# A minibinder on the sheet of a ribonuclease P protein

The binder covered a largely hydrophobic stretch of β-sheet, together with the lysine-rich loops and helices at its rim, on the ribonuclease P protein component from Candidatus Shapirobacteria. Every structure and outcome described here was predicted by a model, and no binding was measured.

Target sequence: MVLKKINRICKKNEFEEVKSKGEMKATELFSIVWLKKSGEKAFGAIISKKISKKAVDRNQIRRRLMEAVRLNMDIFPQGFRGIFLVKKNILKKSETEVEECLKKLF

Starting binder, 63 residues: DEELDENAQFVLEIIVEFLKEHGISREEVRKYFSARREPNGTYVYFYMPKVGITLEMYVPDEQ

Co-folded model of the target and the binder:
């Protein structure tokens, strides 16, 4: 346990670099935190119980969002890797409305 | 006590920042955070039952 304190100090320095290099964009339905690197694109989503206490709802939101991303991969910059921070308003939106919101990011 | 590569560190920092307002420490987040090195990238899994947050993400290496 104590052996890893030095690694945690190094990880703190990496944290400051991510914050200084990362970009954030916000919409009504989600925010996205992202970096541009070389290579393939990568996407993740954070969906909390504050949006819905039902796991089935949260999983459906994740699937809808990721399908919208998959269908609109070309709008994202080359080397994009980002994480969606989903907002409660997404519960009231159709698949089409989610796609329209996504298309406004860039 | 695992060393995280740059790919996994990127994801961890975002989760830590997101959960900061929930009063959850970096140390607690790290307990639920897993990363597996793959030939061309890093697979990340995070599930914290008490806040009901799951993230599953494959992060490709830089080219």
């Amino acid at each position: 346990m104590v052996l890893k304190k030095i690694n945690r100090i190094c990880k703190k320095n990496e944290f400051e670099e991510v914050k200084s290099k990362g970009e954030m964009k916000a919409t009504e339905l989600f925010s996205i935190v992202w970096l541009k690197k070389s290579g393939e694109k990568a996407f993740g989503a954070i969906i909390s119980k504050k949006i819905s206490k039902k796991a089935v709802d949260r999983n459906q939101i994740r699937r809808r969002l990721m399908e919208a991303v998959r269908l609109n991969m070309d709008i994202f910059p080359q080397g994009f890797r980002g994480i969606f921070l989903v907002k409660k308003n997404i519960l009231k939106k159709s698949e089409t409305e989610v796609e329209e919101c996504l298309k406004k990011l860039f | 006590d695992e060393e995280l590569d740059e790919n996994a560190q990127f994801v961890l920092e975002i989760i830590v920042e997101f959960l900061k307002e929930h009063g959850i420490s970096r140390e607690e987040v790290r307990k639920y955070f897993s990363a597996r090195r793959e030939p061309n990238g890093t697979y990340v899994y995070f599930y914290m039952p008490k806040v009901g947050i799951t993230l599953e993400m494959y992060v490709p290496d830089e080219q």

The binder's first helix lay across the target's L35, V33, I83, I46 and L85. Its third strand ran alongside, from the target's K49 and R58 toward A42 and R81. All changes below were made in the binder, each step starting from the best design so far and being compared with it.

## The first helix

Step 1, E13→D, shortened a glutamate that rested against the target's F15. Predicted binding was about the same, and the change was not kept. The binder shifted and the aspartate found no steady partner, suggesting that the F15 contact contributed little.

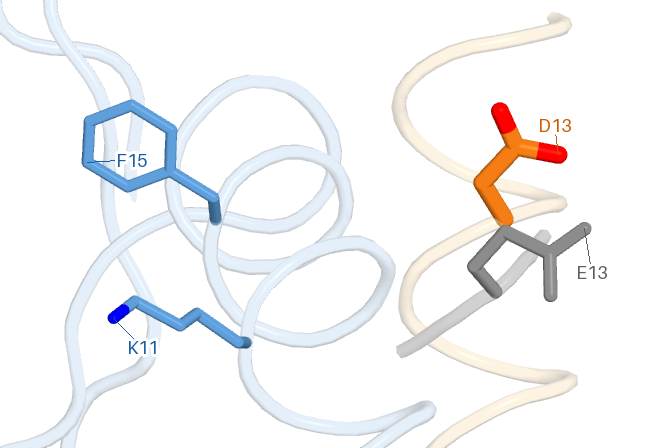
E13→D near the target's K11 and F15, with the old side chain in gray, the new one in orange and target residues in blue. Only one of the repeated predictions is pictured each time, with dashes for its possible hydrogen bonds; a bond that most other predictions lack is treated as absent in the text.

Step 2, Q9→G, removed a side chain that had no lasting contact with the target. This too left predicted binding essentially unchanged and was set aside. The pose moved, but the glycine was equally unengaged.

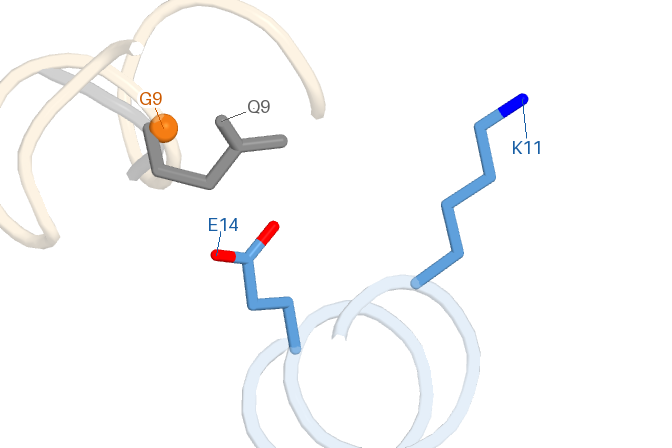
Q9→G with the target's K11 and E14.

## The third strand

In step 3, G52→M added a long side chain to a residue whose backbone hydrogen-bonded to the target's R58. The variant was predicted to bind worse, and the model could not place it reliably. Glycine may have allowed a close backbone approach that methionine obstructed.

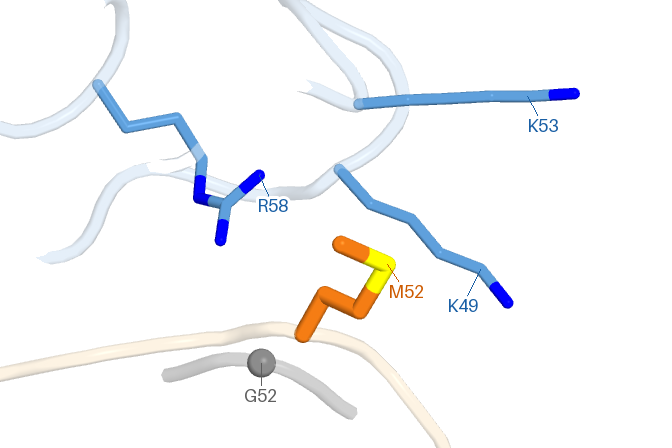
G52→M beside the target's K49, K53 and R58.

Step 4, M57→V, altered a methionine lying against the target's A42, F43, G44 and I83. Binding was predicted to be worse, with no dependable pose. Since G44 has no side chain, it probably left a hollow that methionine could reach and the shorter valine could not.

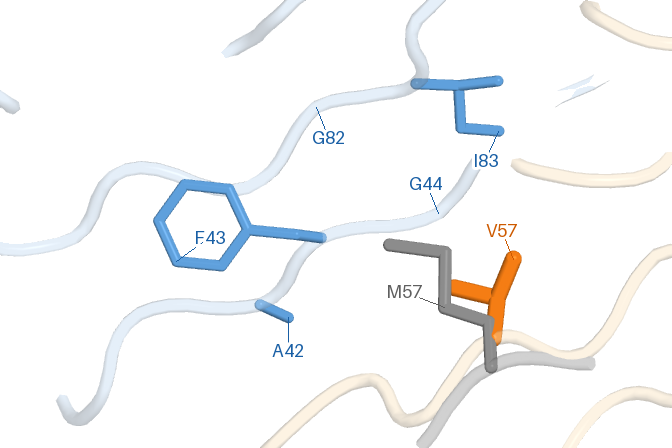
M57→V overlaid on the earlier pose, with the target's A42, F43, G44 and I83.

Step 5 tried M57→L against the same patch. It was also predicted to bind worse, and its placement was uncertain. Leucine is close to methionine in volume, so the two results together suggested a need for a flexible, unbranched chain.

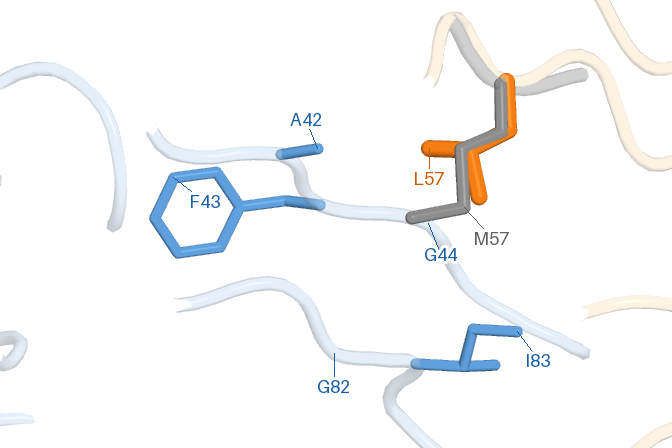
M57→L overlaid on the earlier pose, with the target's A42, F43, G44 and I83.

Step 6, P60→V, replaced a proline that nestled against the target's E40 and A42 and made a backbone hydrogen bond to R81. The prediction was for worse binding, without a well-defined complex. The rigid ring may have held the end of the strand in position for that bond.

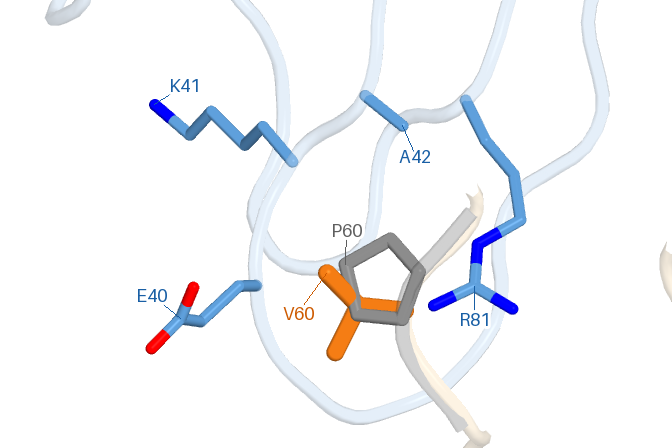
P60→V overlaid on the earlier pose, with the target's E40, A42 and R81.

## The terminal loops and the sheet face

Step 7, L4→E, put a charge in the N-terminal loop, where leucine had no regular partner on the target. Predicted binding hardly differed, and the change was dropped. Although the pose shifted, the glutamate also remained unpaired, as expected outside the interface.

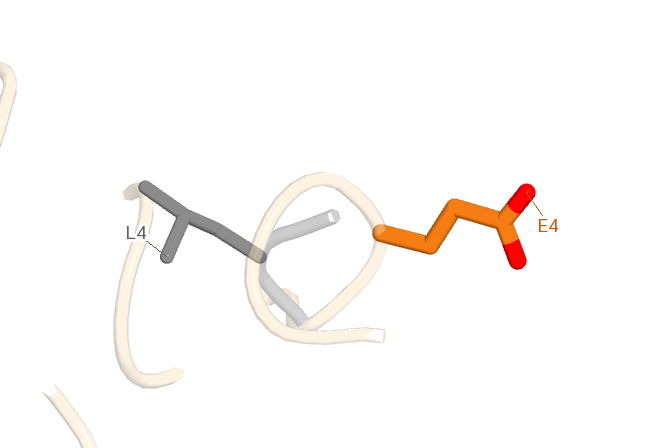
L4→E with the old binder overlaid on the new pose and no target residue near enough to draw.

Step 8 combined Y58→E/E62→D. The tyrosine had only grazed the target's A42, while the glutamate lay against its K37 in a salt bridge. The pair was predicted to bind worse and could not be docked with confidence. Aspartate may have been too short for the bridge, or losing the aromatic ring may have unsettled the strand.

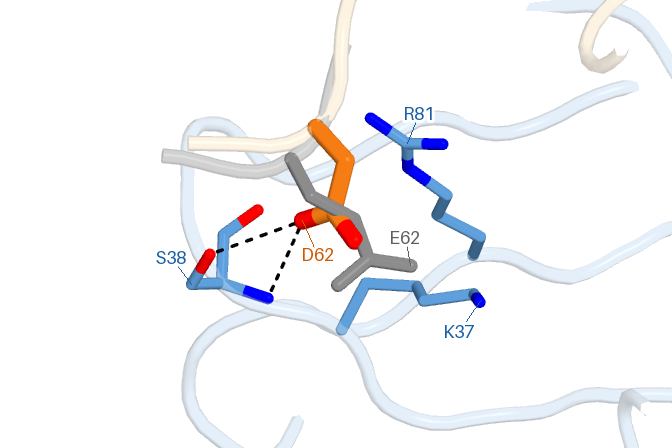
E62→D with the target's K37, S38 and R81.

Step 9, V11→L, enlarged a helix residue that just brushed the target's I83. The model predicted worse binding and settled on no clear arrangement. The valine's light contact did not explain this, though there may have been little spare room.

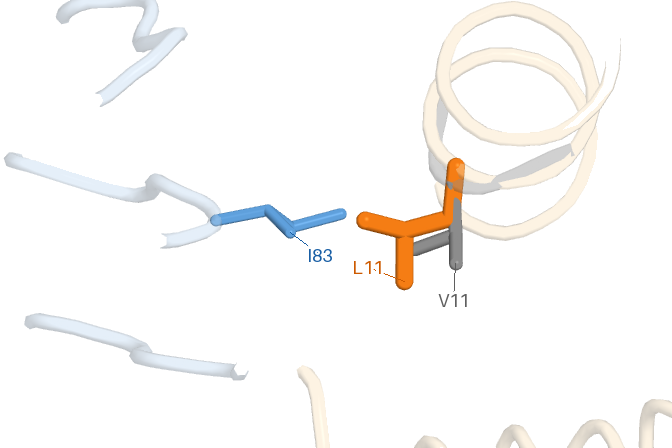
V11→L overlaid on the earlier pose, with the target's I83.

In step 10, I14→W placed the largest side chain where isoleucine fitted against the target's V33 and I83. This variant was predicted to bind worse, and its position was unresolved. The indole ring was probably too bulky to let the helix lie against the sheet.

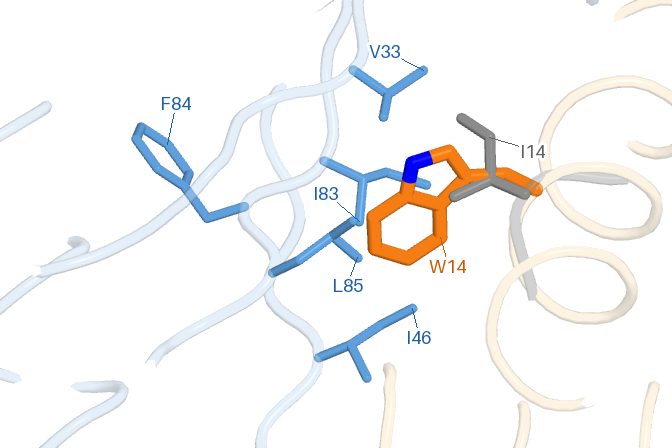
I14→W overlaid on the earlier pose, with the target's V33, I46, I83 and L85.

Step 11, N7→T, concerned an asparagine in marginal contact with the target's R81. Predicted binding was worse, and no reliable pose emerged. So faint a contact offered little explanation, but β-branched threonine may have suited the helix poorly.

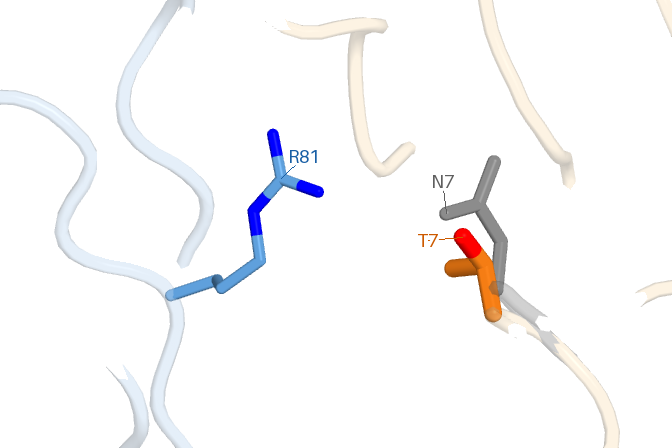
N7→T overlaid on the earlier pose, with the target's R81.

Step 12, Q9→N/E62→M, changed both the unengaged glutamine and the glutamate paired with the target's K37. The result was predicted to bind worse and lacked a trustworthy pose. Methionine cannot form a salt bridge and position 9 had tolerated glycine, which made E62→M the likelier cause, although it was not tested alone.

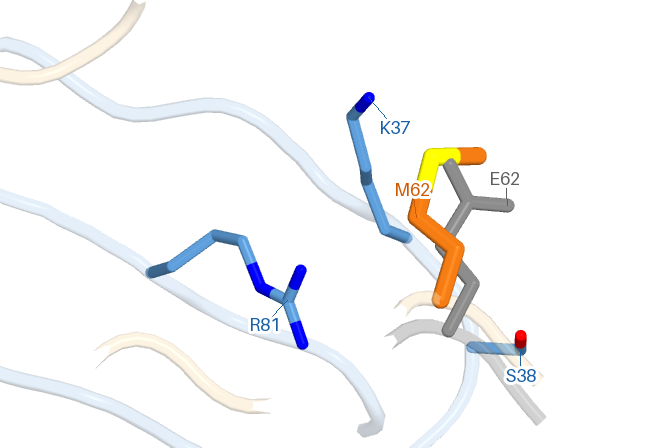
E62→M overlaid on the earlier pose, with the target's K37, S38 and R81.

Step 13, V11→I/L55→I, altered the valine beside the target's I83 and a strand leucine seated on its I46 and I83. Worse binding was predicted, again with uncertain placement. Either extra bulk at 11 or different branching at 55 could have disturbed the fit around I83. The starting binder remained the best design so far.

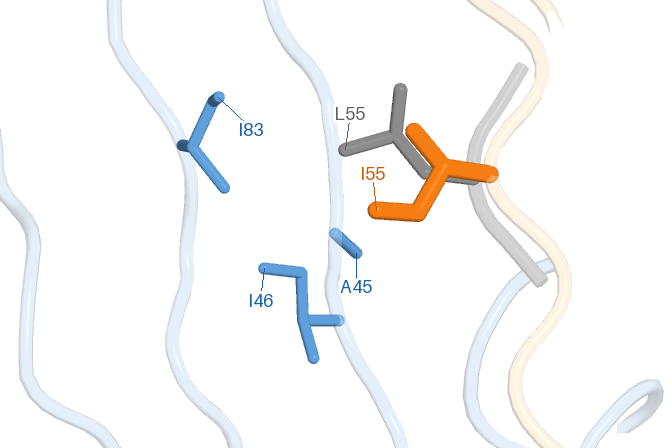
L55→I overlaid on the earlier pose, with the target's A45, I46 and I83.

## Helix and strand around the target's I46 and the rim

Step 14, F18→Y, added a hydroxyl to a ring resting on the target's I46 and L85. The design was predicted to bind far better and became the best design so far. The pose shifted, while tyrosine kept the same partners. Those contacts alone did not explain the gain, but the hydroxyl may have suited the polar border of the patch near the target's S48.

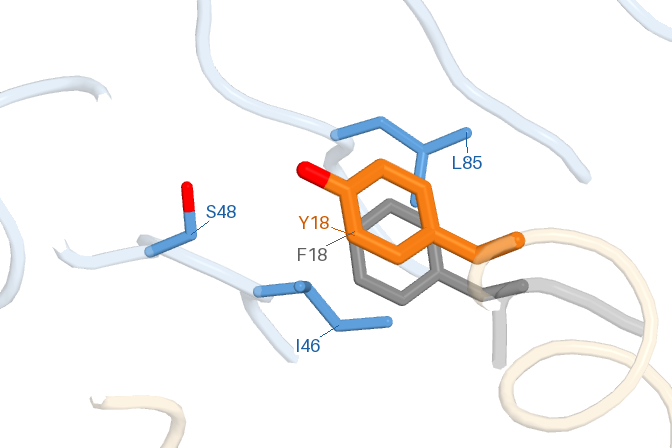
F18→Y with the target's I46, S48 and L85.

Step 15, D61→V, removed an acidic loop residue in slight contact with the target's S38 and R81. It was predicted to bind worse and was discarded. In the shifted pose, the valine's backbone hydrogen-bonded to R81 and the binder's E17 met the target's F15, but the binder's F10 lost its contact with R81. That loss, or the removal of a negative charge near arginine, may have outweighed the new contacts.

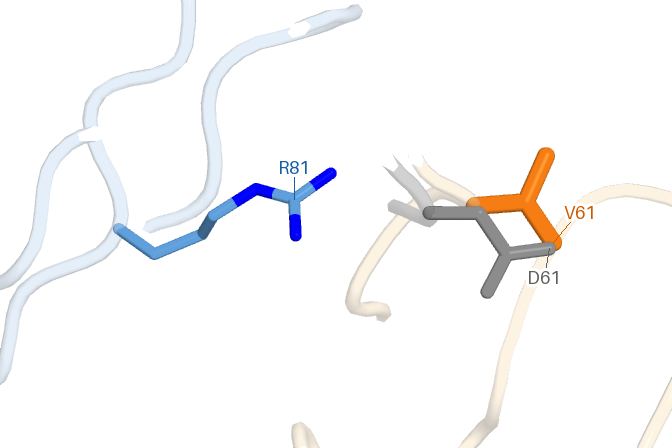
D61→V beside the target's R81, with the old binder overlaid on the new pose.

Step 16, I53→L/M57→V, changed an isoleucine lying on the target's I46 and S48, along with the methionine over its A42 to G44. The combination was predicted to bind far worse and yielded no credible pose. M57→V had already been unfavorable alone and was probably partly responsible, while the leucine's share remained unknown.

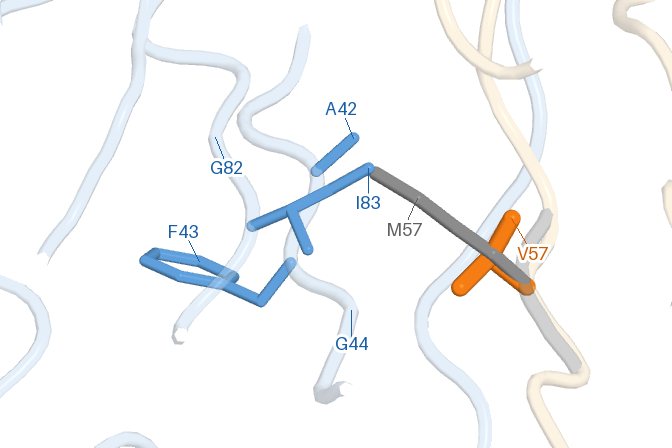
M57→V overlaid on the earlier pose, with the target's A42, F43, G44 and I83.

Step 17 returned to E13→D, now in the Y18 design, where the glutamate only skimmed the target's F15. This time the variant was predicted to bind better, and it was carried forward. The binder moved, bringing the aspartate into light contact with the target's K19 and S20. These contacts hardly accounted for the gain, but the contrast with step 1 suggested that the change depended on the pose adopted with Y18.

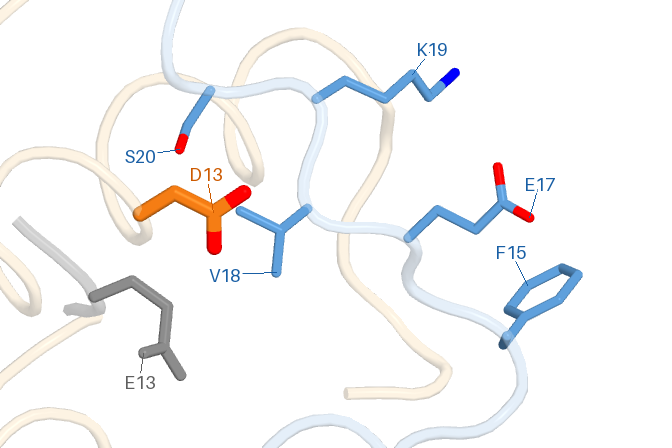
E13→D with the target's F15, K19 and S20.

Step 18, K20→E, reversed the charge of a helix residue at the edge of contact with the target's K5. Predicted binding was worse, so the lysine stayed. The glutamate formed no steady contact, although the binder's H22 gained a hydrogen bond to the target's K50. The contacts left the decline unexplained, and a nearby lysine was evidently no guarantee of a salt bridge.

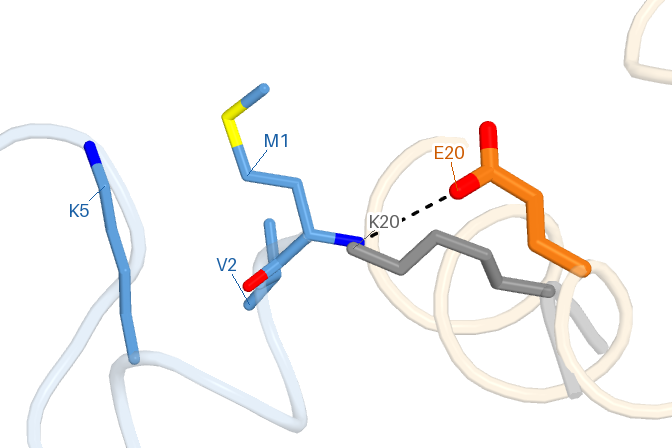
K20→E with the target's M1, V2 and K5.

Step 19, H22→M/I53→V, replaced a histidine leaning on the target's K50 and trimmed the isoleucine on its I46 and S48. The pair was predicted to bind better and was kept. Both new residues retained those partners in a shifted pose, and the binder's D13 gained a salt bridge to the target's K21. Methionine may have suited the aliphatic stem of K50, or valine may have let the strand settle closer, but their contributions could not be separated.

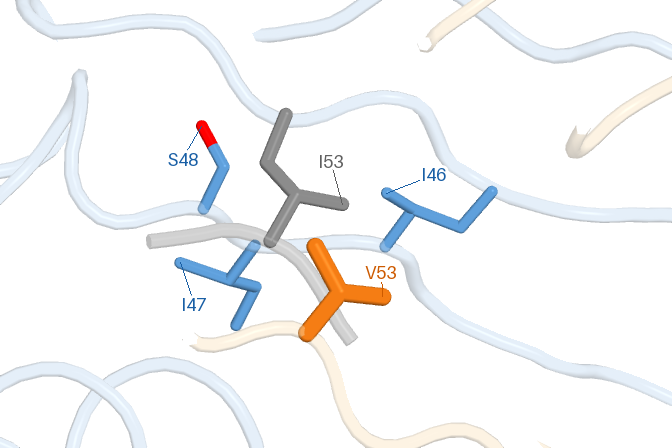
I53→V with the target's I46, I47 and S48.

## What the target wants from a binder

The best design overall carried E13→D/F18→Y/H22→M/I53→V. It had a confidently modelled interface and was predicted to bind far better than the starting binder.

Final binder: DEELDENAQFVLDIIVEYLKEMGISREEVRKYFSARREPNGTYVYFYMPKVGVTLEMYVPDEQ

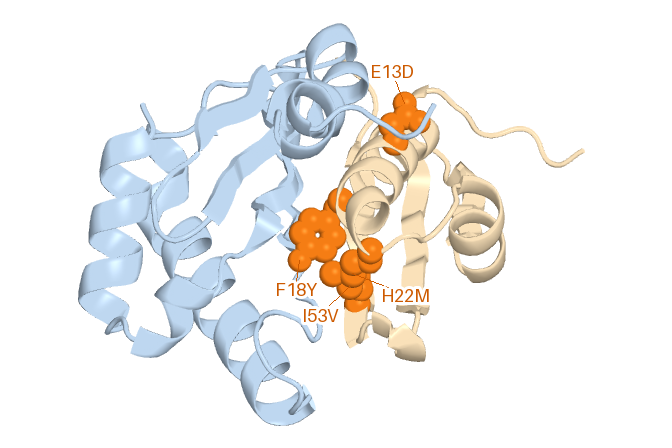
The final complex, with the target in pale blue, the binder in pale orange and side chains that differ from the start as orange spheres.

The predictions favored closely fitted hydrophobic residues over the target's sheet. The binder's F10 covered W34, L35 and R81, its V11, I14 and L55 surrounded I83, and its M57 reached A42 and F43. Tyrosine at 18 gave the largest predicted gain from a single change. In the final model it rested on the target's I46 and L85 and hydrogen-bonded to S48, which also contacted the binder's V53.

At the basic rim, the predictions favored keeping the backbone hydrogen bonds from the binder's P49 and V51 to K49, G52 to R58, T54 to R62 and P60 to R81. They also favored M22 against the target's K50, tested only together with V53, and well-placed acids. The binder's E6 and E62 paired with the target's K37, and its D13 with K21, although both D13 and the binder's E17 lay close to the like-charged E17 of the target.

The predictions argued against added bulk at binder positions 11, 14 and 52, branched replacements for M57, and valine in place of P60 or D61. N7→T, K20→E and both pairs that altered E62 were also disfavored, whereas the single changes at positions 4 and 9, which lacked steady target contacts, made little difference.